# Fitting a minibinder to a plasmid stabilization protein

A phenylalanine sits on a strand at the heart of this site, with an isoleucine nearby and positively charged loops on either side. It belongs to the target, a plasmid stabilization system protein from Bacteroidota, possibly just one domain of it.

Target: MAFKVVIKPEAEQELLEALKWYDSKEINLGSELYFEISKLIDAIQENPNLFQKRYKDFRITFTKRFRYGIHYTLEKDIIYIHAILHTSQKSPK

Starting minibinder: QRKTIMINLLAIEEDGGLRVLAVLEYDDGTYQYFDANTGKLSDISEAEVEELEELVSEDEWMENLWEGLAELSDEQFEAFADALQNALANQ

Structure prediction before any mutation:
């Protein structure tokens, strides 16, 4: 079964803000973050059940270099990305 | 080579701090855990996994996990994330 990915508006805004921040620090850093996030989302899409479902059906995994957590749920054949946050930011509710 | 079928992230209170673990379940019914604080991957029995789960506060799971992760050095976090990505590749 093919899974579809939906990035919710708050997660989209979090990603955009992170990309802008890293681009302001060094040329191409935002692109490197985007690539790492995209590869991780692709991996989630291939096996969304790999990470154990916990409280409120949330699942979480992390980028390696940039310390971002991707918070998601799986509802039928749709993967909802709820948050993309650096570990120094507040945890999502 | 055995395949990873489940990754469970835990934060457990020990000695006034938080110990962050990734428990890996394999398709042959065996388990390992990666301790983010020490960087060590170790075999663990199913019974021991159940004991670790009993120490987890379910309604505080995300907050404790996040707090424990935030306390890791960059080197510790990178090793932890790398262990997760290796498990992802081994499915």
């Amino acid at each position: 079964m093919a899974f579809k990915v939906v990035i919710k508006p708050e997660a989209e805004q979090e990603l955009l803000e992170a990309l802008k921040w890293y681009d302001s620090k060094e040329i191409n850093l935002g692109s490197e973050l985007y690539f790492e996030i995209s590869k991780l989302i692709d991996a989630i899409q291939e096996n969304p059940n790999l990470f154990q479902k916990r409280y409120k059906d949330f699942r979480i995994t992390f980028t390696k270099r940039f310390r971002y957590g991707i918070h998601y749920t799986l509802e039928k054949d749709i993967i909802y990305i709820h948050a993309i946050l650096h570990t120094s930011q507040k945890s999502p509710k | 080579q055995r395949k990873t079928i489940m990754i469970n992230l835990l934060a457990i209170e020990e000695d006034g701090g938080l110990r962050v673990l990734a428990v890996l379940e394999y398709d042959d019914g065996t388990y390992q855990y990666f301790d983010a604080n020490t960087g060590k991957l170790s075999d663990i029995s199913e019974a021991e996994v159940e004991e670790l789960e009993e120490l987890v506060s379910e309604d505080e799971w995300m907050e404790n996990l996040w707090e424990g992760l935030a306390e890791l050095s960059d080197e510790q976090f990178e090793a932890f994330a790398d262990a997760l990505q290796n498990a992802l590749a081994n499915q």

The 91-residue binder meets the target mainly through its first strand and its second and third helices. All structures and outcomes here come from computation, and none has been checked at the bench.

Each step makes swaps in the current lead, the best design so far, and is judged against it. Residues belong to the binder unless marked as the target's.

## Step 1: Two aspartates on helix 3

With Asp74Leu and Asp82Trp, is binding tightened or loosened?

Prediction: Greatly loosened, by the look of it.

Asp74's salt bridge to target Arg67 disappears, as does Asp82's to target Lys64, although the tryptophan still rests against that lysine. Losing both charge pairs probably hurts. The starting design remains the current lead.

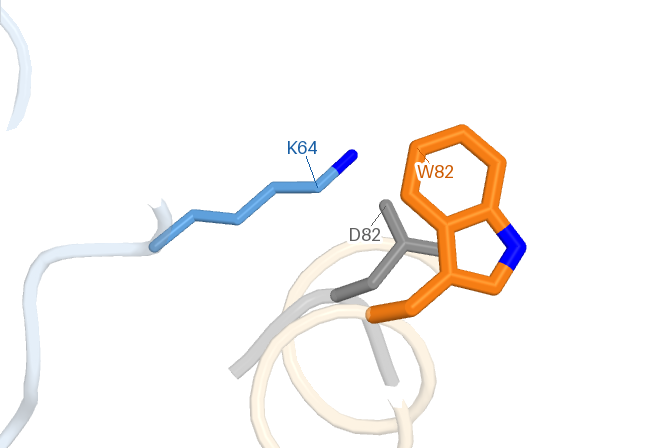
Asp82Trp beside target Lys64, with the old side chain gray, the new one orange and the target blue. Only one of the repeated predictions is pictured each time, with dashes for its possible hydrogen bonds; the text follows the consensus of the predictions, so the two can differ.

## Step 2: A charge on strand 1

Should Asn8Asp be considered a gain-of-binding variant?

Prediction: No, binding is about the same.

A hydrogen bond to target Arg54 becomes a salt bridge, while contact with target Gln52 persists. It seems an even trade, and is not kept.

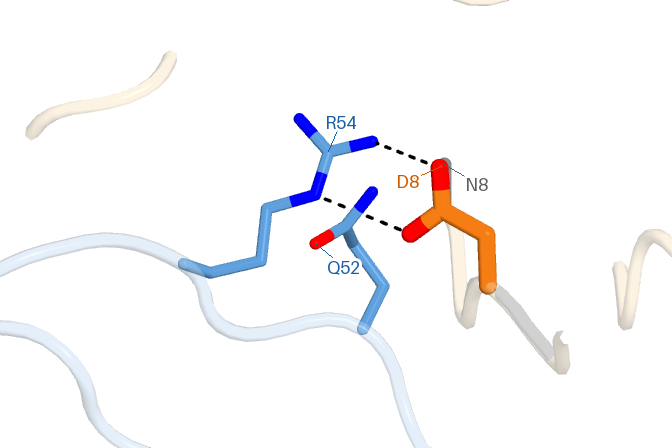
Asn8Asp beside target Gln52 and Arg54.

## Step 3: Two polar swaps

Does pairing Asn8Asp with Trp66Gln compromise binding?

Prediction: No, binding is essentially intact.

Asp8 again pairs with target Arg54. On helix 2, glutamine gives up tryptophan's broad contacts, including target Ile60, Phe62 and Leu85, but hydrogen-bonds to target Ser91, which may compensate. Neither swap is kept.

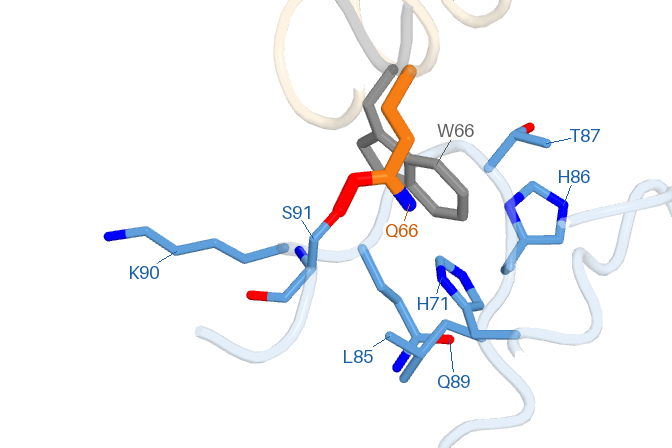
Trp66Gln among target residues including Leu85, Thr87 and Ser91.

## Step 4: Around the start of helix 3

With Leu72Tyr, Phe77Trp and Glu78Arg, is binding tightened or loosened?

Prediction: Loosened severely.

No reliable pose emerges, so explanations are guesses. Tryptophan may crowd Phe77's place against target Phe62, Arg67 and Thr87, while Arg78 may repel target Lys64.

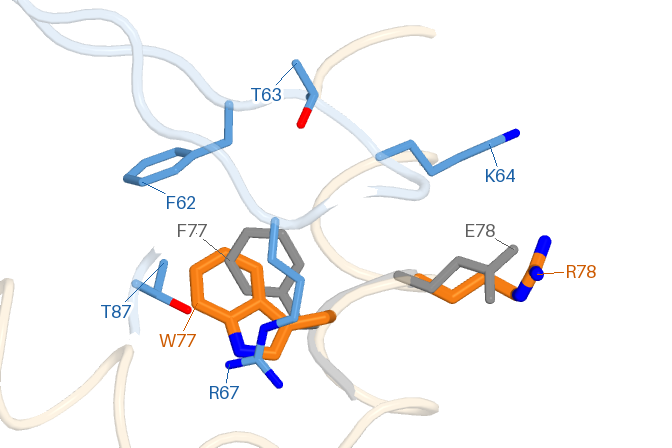
Phe77Trp and Glu78Arg, laid onto the earlier pose, near target Phe62, Lys64 and Arg67.

## Step 5: Two conservative swaps

Is Met6Leu with Asp59Glu a gain-of-binding variant?

Prediction: Yes, it gains binding.

Leu6 preserves the strand's contact with target Gln52. On helix 2, Glu59 lies against target Tyr55, which the shorter aspartate only grazed. The extra reach may help, though neither swap is tried alone. Both enter the current lead.

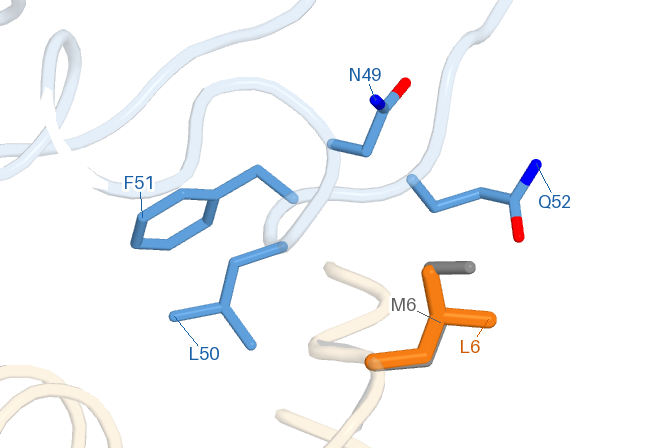
Met6Leu beside target Asn49 through Gln52.

## Step 6: Tryptophans on strand 1

Do Ile5Trp and Asn8Trp compromise binding?

Prediction: Yes, binding is compromised.

Trp5 hardly reaches the target. Trp8 spreads across target Gln52, Arg54 and Tyr55, but that arginine loses its hydrogen bond from Asn8 and its salt bridge from Glu58. The added packing apparently cannot repay this.

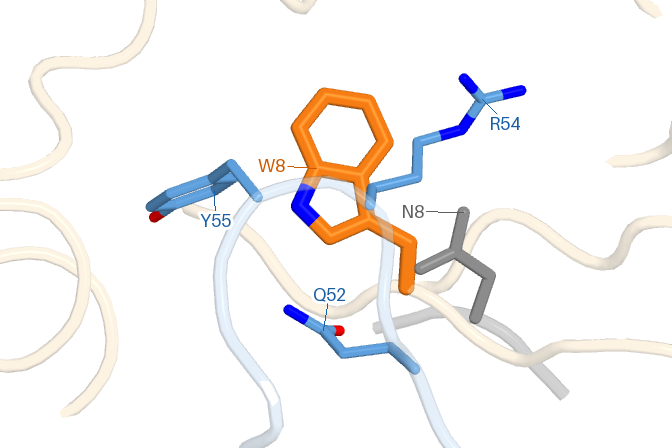
Asn8Trp beside target Gln52, Arg54 and Tyr55.

## Step 7: Charges on two helices

With Glu58Arg and Asp74Leu, is binding tightened or loosened?

Prediction: Loosened, by the look of it.

Salt bridges to target Arg54 and Arg67 vanish, along with Leu72's backbone hydrogen bond to the latter. Both arginines seem to prefer acidic partners.

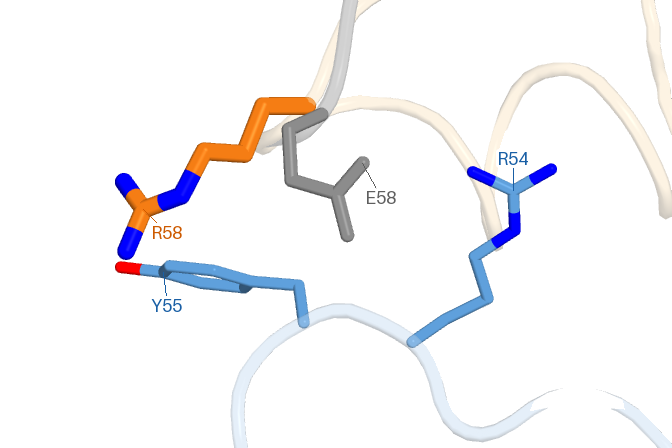
Glu58Arg beside target Arg54 and Tyr55.

## Step 8: The loop before strand 1

Should Thr4Trp be considered a gain-of-binding variant?

Prediction: No, it loses a great deal of binding.

Either side chain only brushes target Leu50, yet Ile7 loses its backbone hydrogen bond and packing with that leucine. The bulky ring may disturb the neighboring strand pairing.

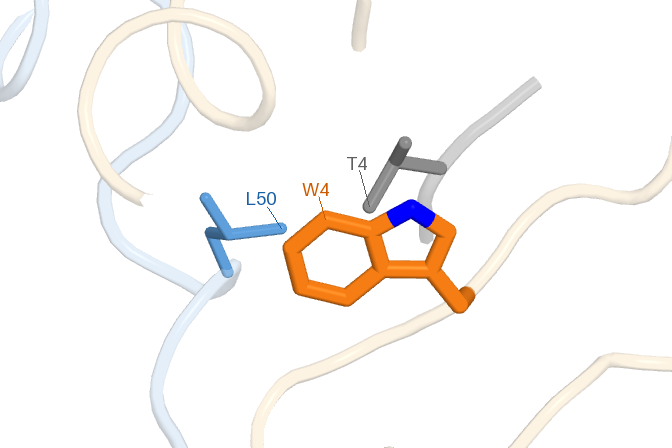
Thr4Trp near target Leu50.

## Step 9: Three scattered positions

Do Glu63Gln, Asp74Gly and Gln91Met compromise binding?

Prediction: Yes, badly.

Position 63 stays peripheral. Glycine removes the salt bridge to target Arg67 and may destabilize helix 3. At the chain's end, Met91 touches target Leu50 but forfeits the hydrogen bond to target Asn47.

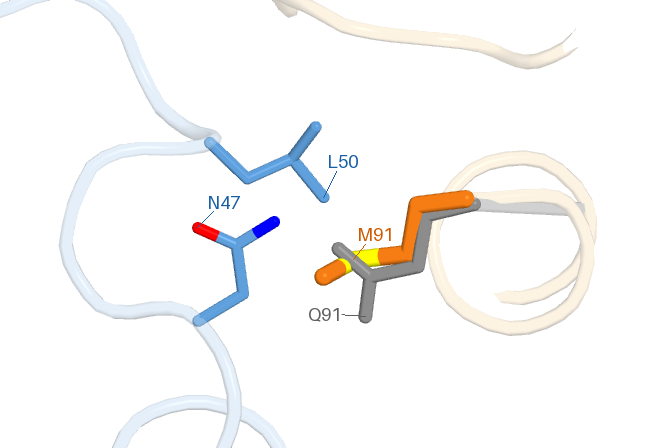
Gln91Met beside target Asn47 and Leu50.

## Step 10: One ring out, another in

With Phe77Val and Gln91Tyr, is binding tightened or loosened?

Prediction: Sharply loosened.

Val77 still touches target Arg67 but seems too short to reach target Phe62 and Thr87. Tyr91 also drops the hydrogen bond to target Asn47, so the blame may be shared.

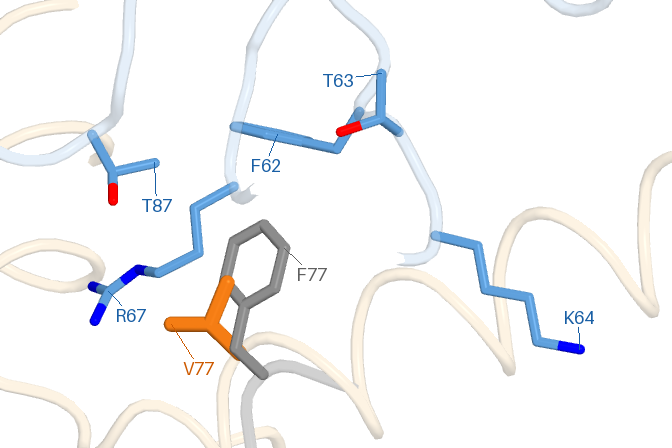
Phe77Val near target Phe62, Arg67 and Thr87.

## Step 11: The end of helix 2

Does Ala70Thr count as a gain-of-binding variant?

Prediction: Yes, binding improves.

Alanine scarcely meets the target, whereas threonine hydrogen-bonds to the backbone of target Thr87. Its hydroxyl plausibly explains the gain, and the swap joins the current lead.

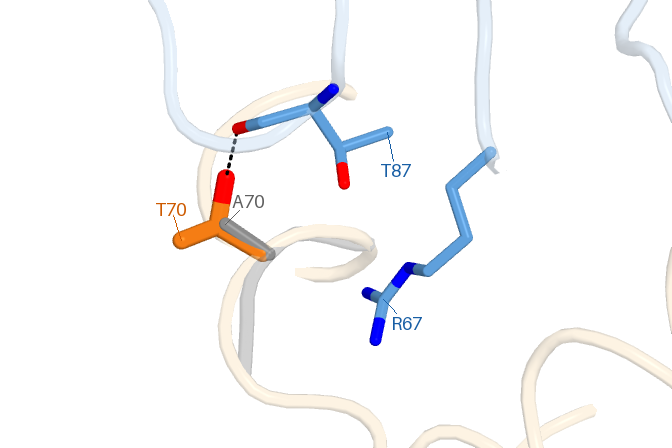
Ala70Thr beside target Arg67 and Thr87.

## Step 12: Rings along helix 2

Do Glu58Trp and Trp66His compromise binding?

Prediction: Yes, severely.

Trp58 cannot keep the salt bridge to target Arg54. His66 hydrogen-bonds to the backbone of target Thr87 and Gln89, but leaves target Ile60, Phe62 and Leu85. Given step 3, that lost packing may not be the main cause.

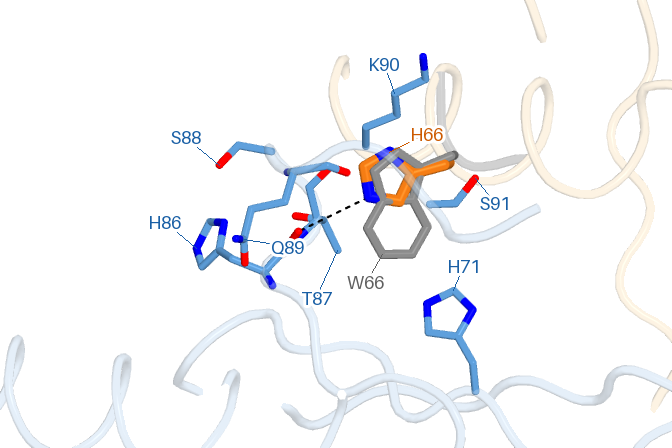
Trp66His near target Thr87, Gln89 and Ser91.

## Step 13: Exchanging polarity

With Leu6Asn and Gln85Ile, is binding tightened or loosened?

Prediction: Loosened, it seems.

Asn6 replaces packing against target Gln52 with a hydrogen bond, Ile85 on helix 3 meets target Lys64, and Leu9 slips off target Phe62. These contacts offer no clear explanation.

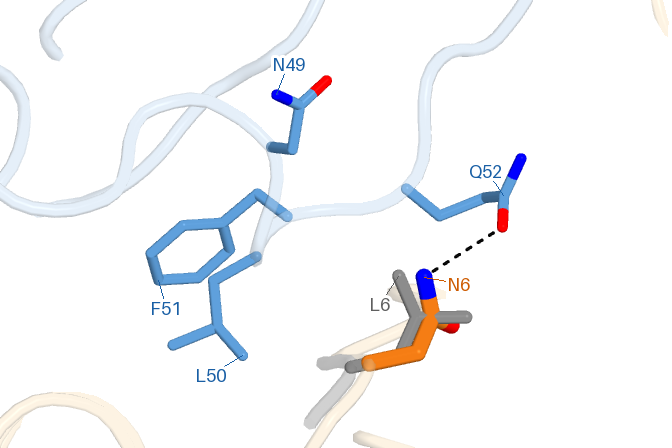
Leu6Asn beside target Asn49 through Gln52.

## Step 14: Both ends of helix 2

Do Ser57Asp, Leu69Ala and Thr70His make a gain-of-binding variant?

Prediction: Yes, they gain binding.

His70 trades threonine's hydrogen bond for packing against target Thr87 and Ser88, and its backbone bonds to target Arg67. Ala69 retains leucine's contacts, and its smaller size may be what lets Leu65 settle onto target Ile60 and Phe62. Loop position 57 makes no lasting contact either way. Credit cannot be separated, and all three join the current lead.

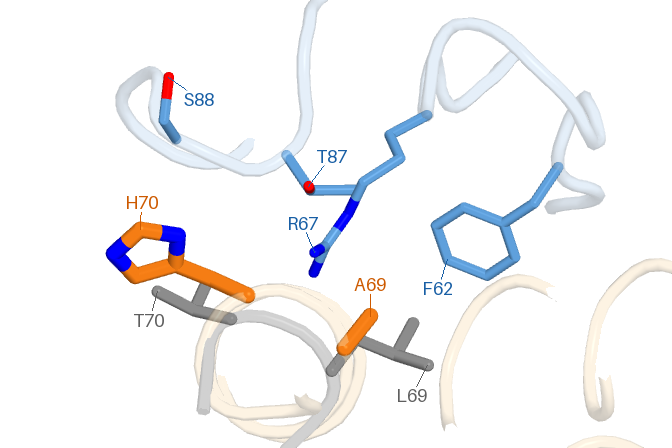
Thr70His and Leu69Ala beside target Phe62, Arg67, Thr87 and Ser88.

## Step 15: Three smaller side chains

Do Leu9Val, Trp61Glu and Glu63Ser compromise binding?

Prediction: Yes, heavily.

The variant cannot be placed with confidence. In the current lead, Leu9 touches target Phe62 and Trp61 covers target Arg54, Phe58 and Ile60, so lost hydrophobic packing is a reasonable guess.

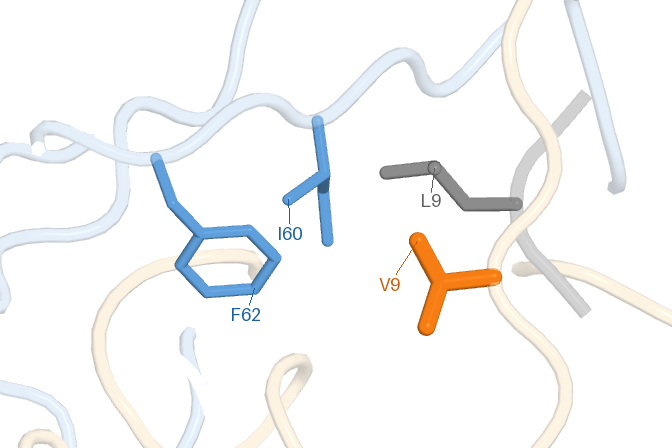
Leu9Val, laid onto the earlier pose, near target Ile60 and Phe62.

## Step 16: A methionine on helix 2

With Trp66Met, is binding tightened or loosened?

Prediction: Greatly loosened.

There is no dependable pose to inspect. Tryptophan packs widely and hydrogen-bonds to the backbone of target Gln89. Unlike it, or step 3's glutamine, methionine has no side-chain hydrogen-bond donor. That may matter, though the surrounding binder has also changed since then.

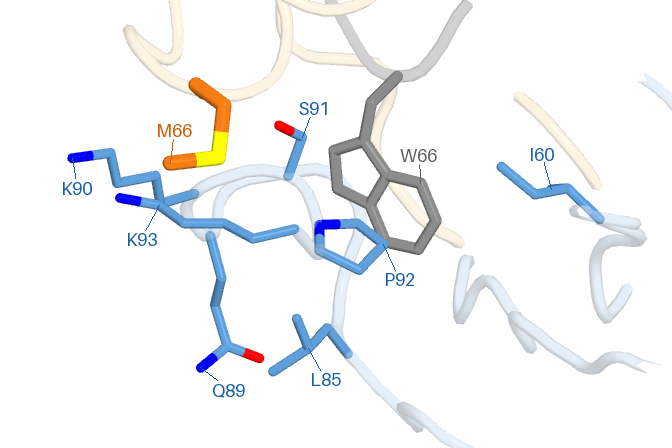
Trp66Met, laid onto the earlier pose, near target Ile60, Leu85, Gln89 and Ser91.

## Step 17: Across strand and helices

Do Asn8Tyr, Trp61Glu and Asp74Tyr make a gain-of-binding variant?

Prediction: No, binding is far weaker.

The pose is again uncertain. The swaps replace two partners of target Arg54 and the acid paired with target Arg67, and any of them could contribute.

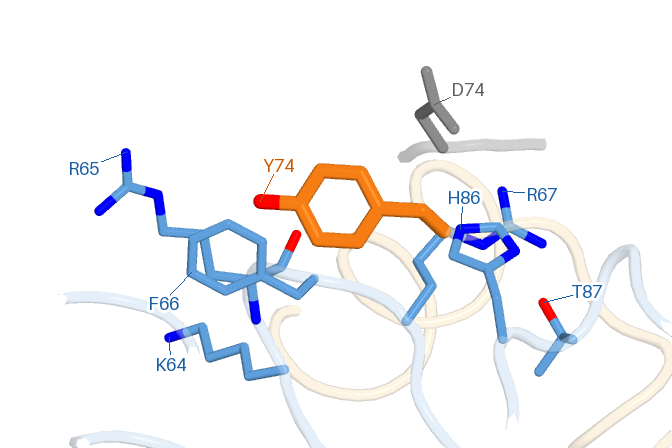
Asp74Tyr, laid onto the earlier pose, near target Lys64, Arg67 and Thr87.

## What this target wants

The best design comes from step 14 and is predicted to bind far better than the start. It carries Met6Leu, Ser57Asp, Asp59Glu, Leu69Ala and Ala70His.

Final design: QRKTILINLLAIEEDGGLRVLAVLEYDDGTYQYFDANTGKLSDISEAEVEELEELVDEEEWMENLWEGAHELSDEQFEAFADALQNALANQ

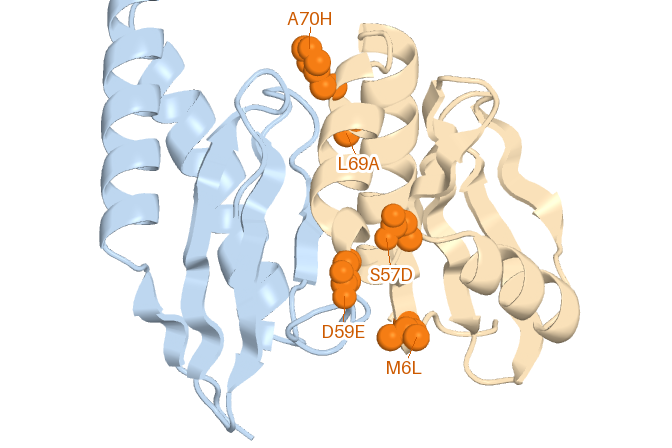
The final complex, with the target pale blue, the binder pale orange and side chains that differ from the start as orange spheres.

The predictions favor a hydrophobic center, with Trp61, Leu65, Trp66 and Phe77 covering the patch around target Ile60 and Phe62. Of these, only Trp66 is swapped alone, and its position may need hydrogen bonding as well as packing.

Around that center, they favor acids facing positive charges: Glu58 for target Arg54, Asp74 for target Arg67 and Asp82 for target Lys64. Every variant lacking one fares worse, though always alongside other swaps.

At the edges, they favor Ile7's backbone pairing with target Leu50 and Gln52, Leu6 together with Glu59, and a threonine or histidine at position 70 that reaches target Thr87. They argue against tryptophan at position 4, methionine at 66, and combinations that shrink Trp61 or Phe77 or trade salt bridges for bulk.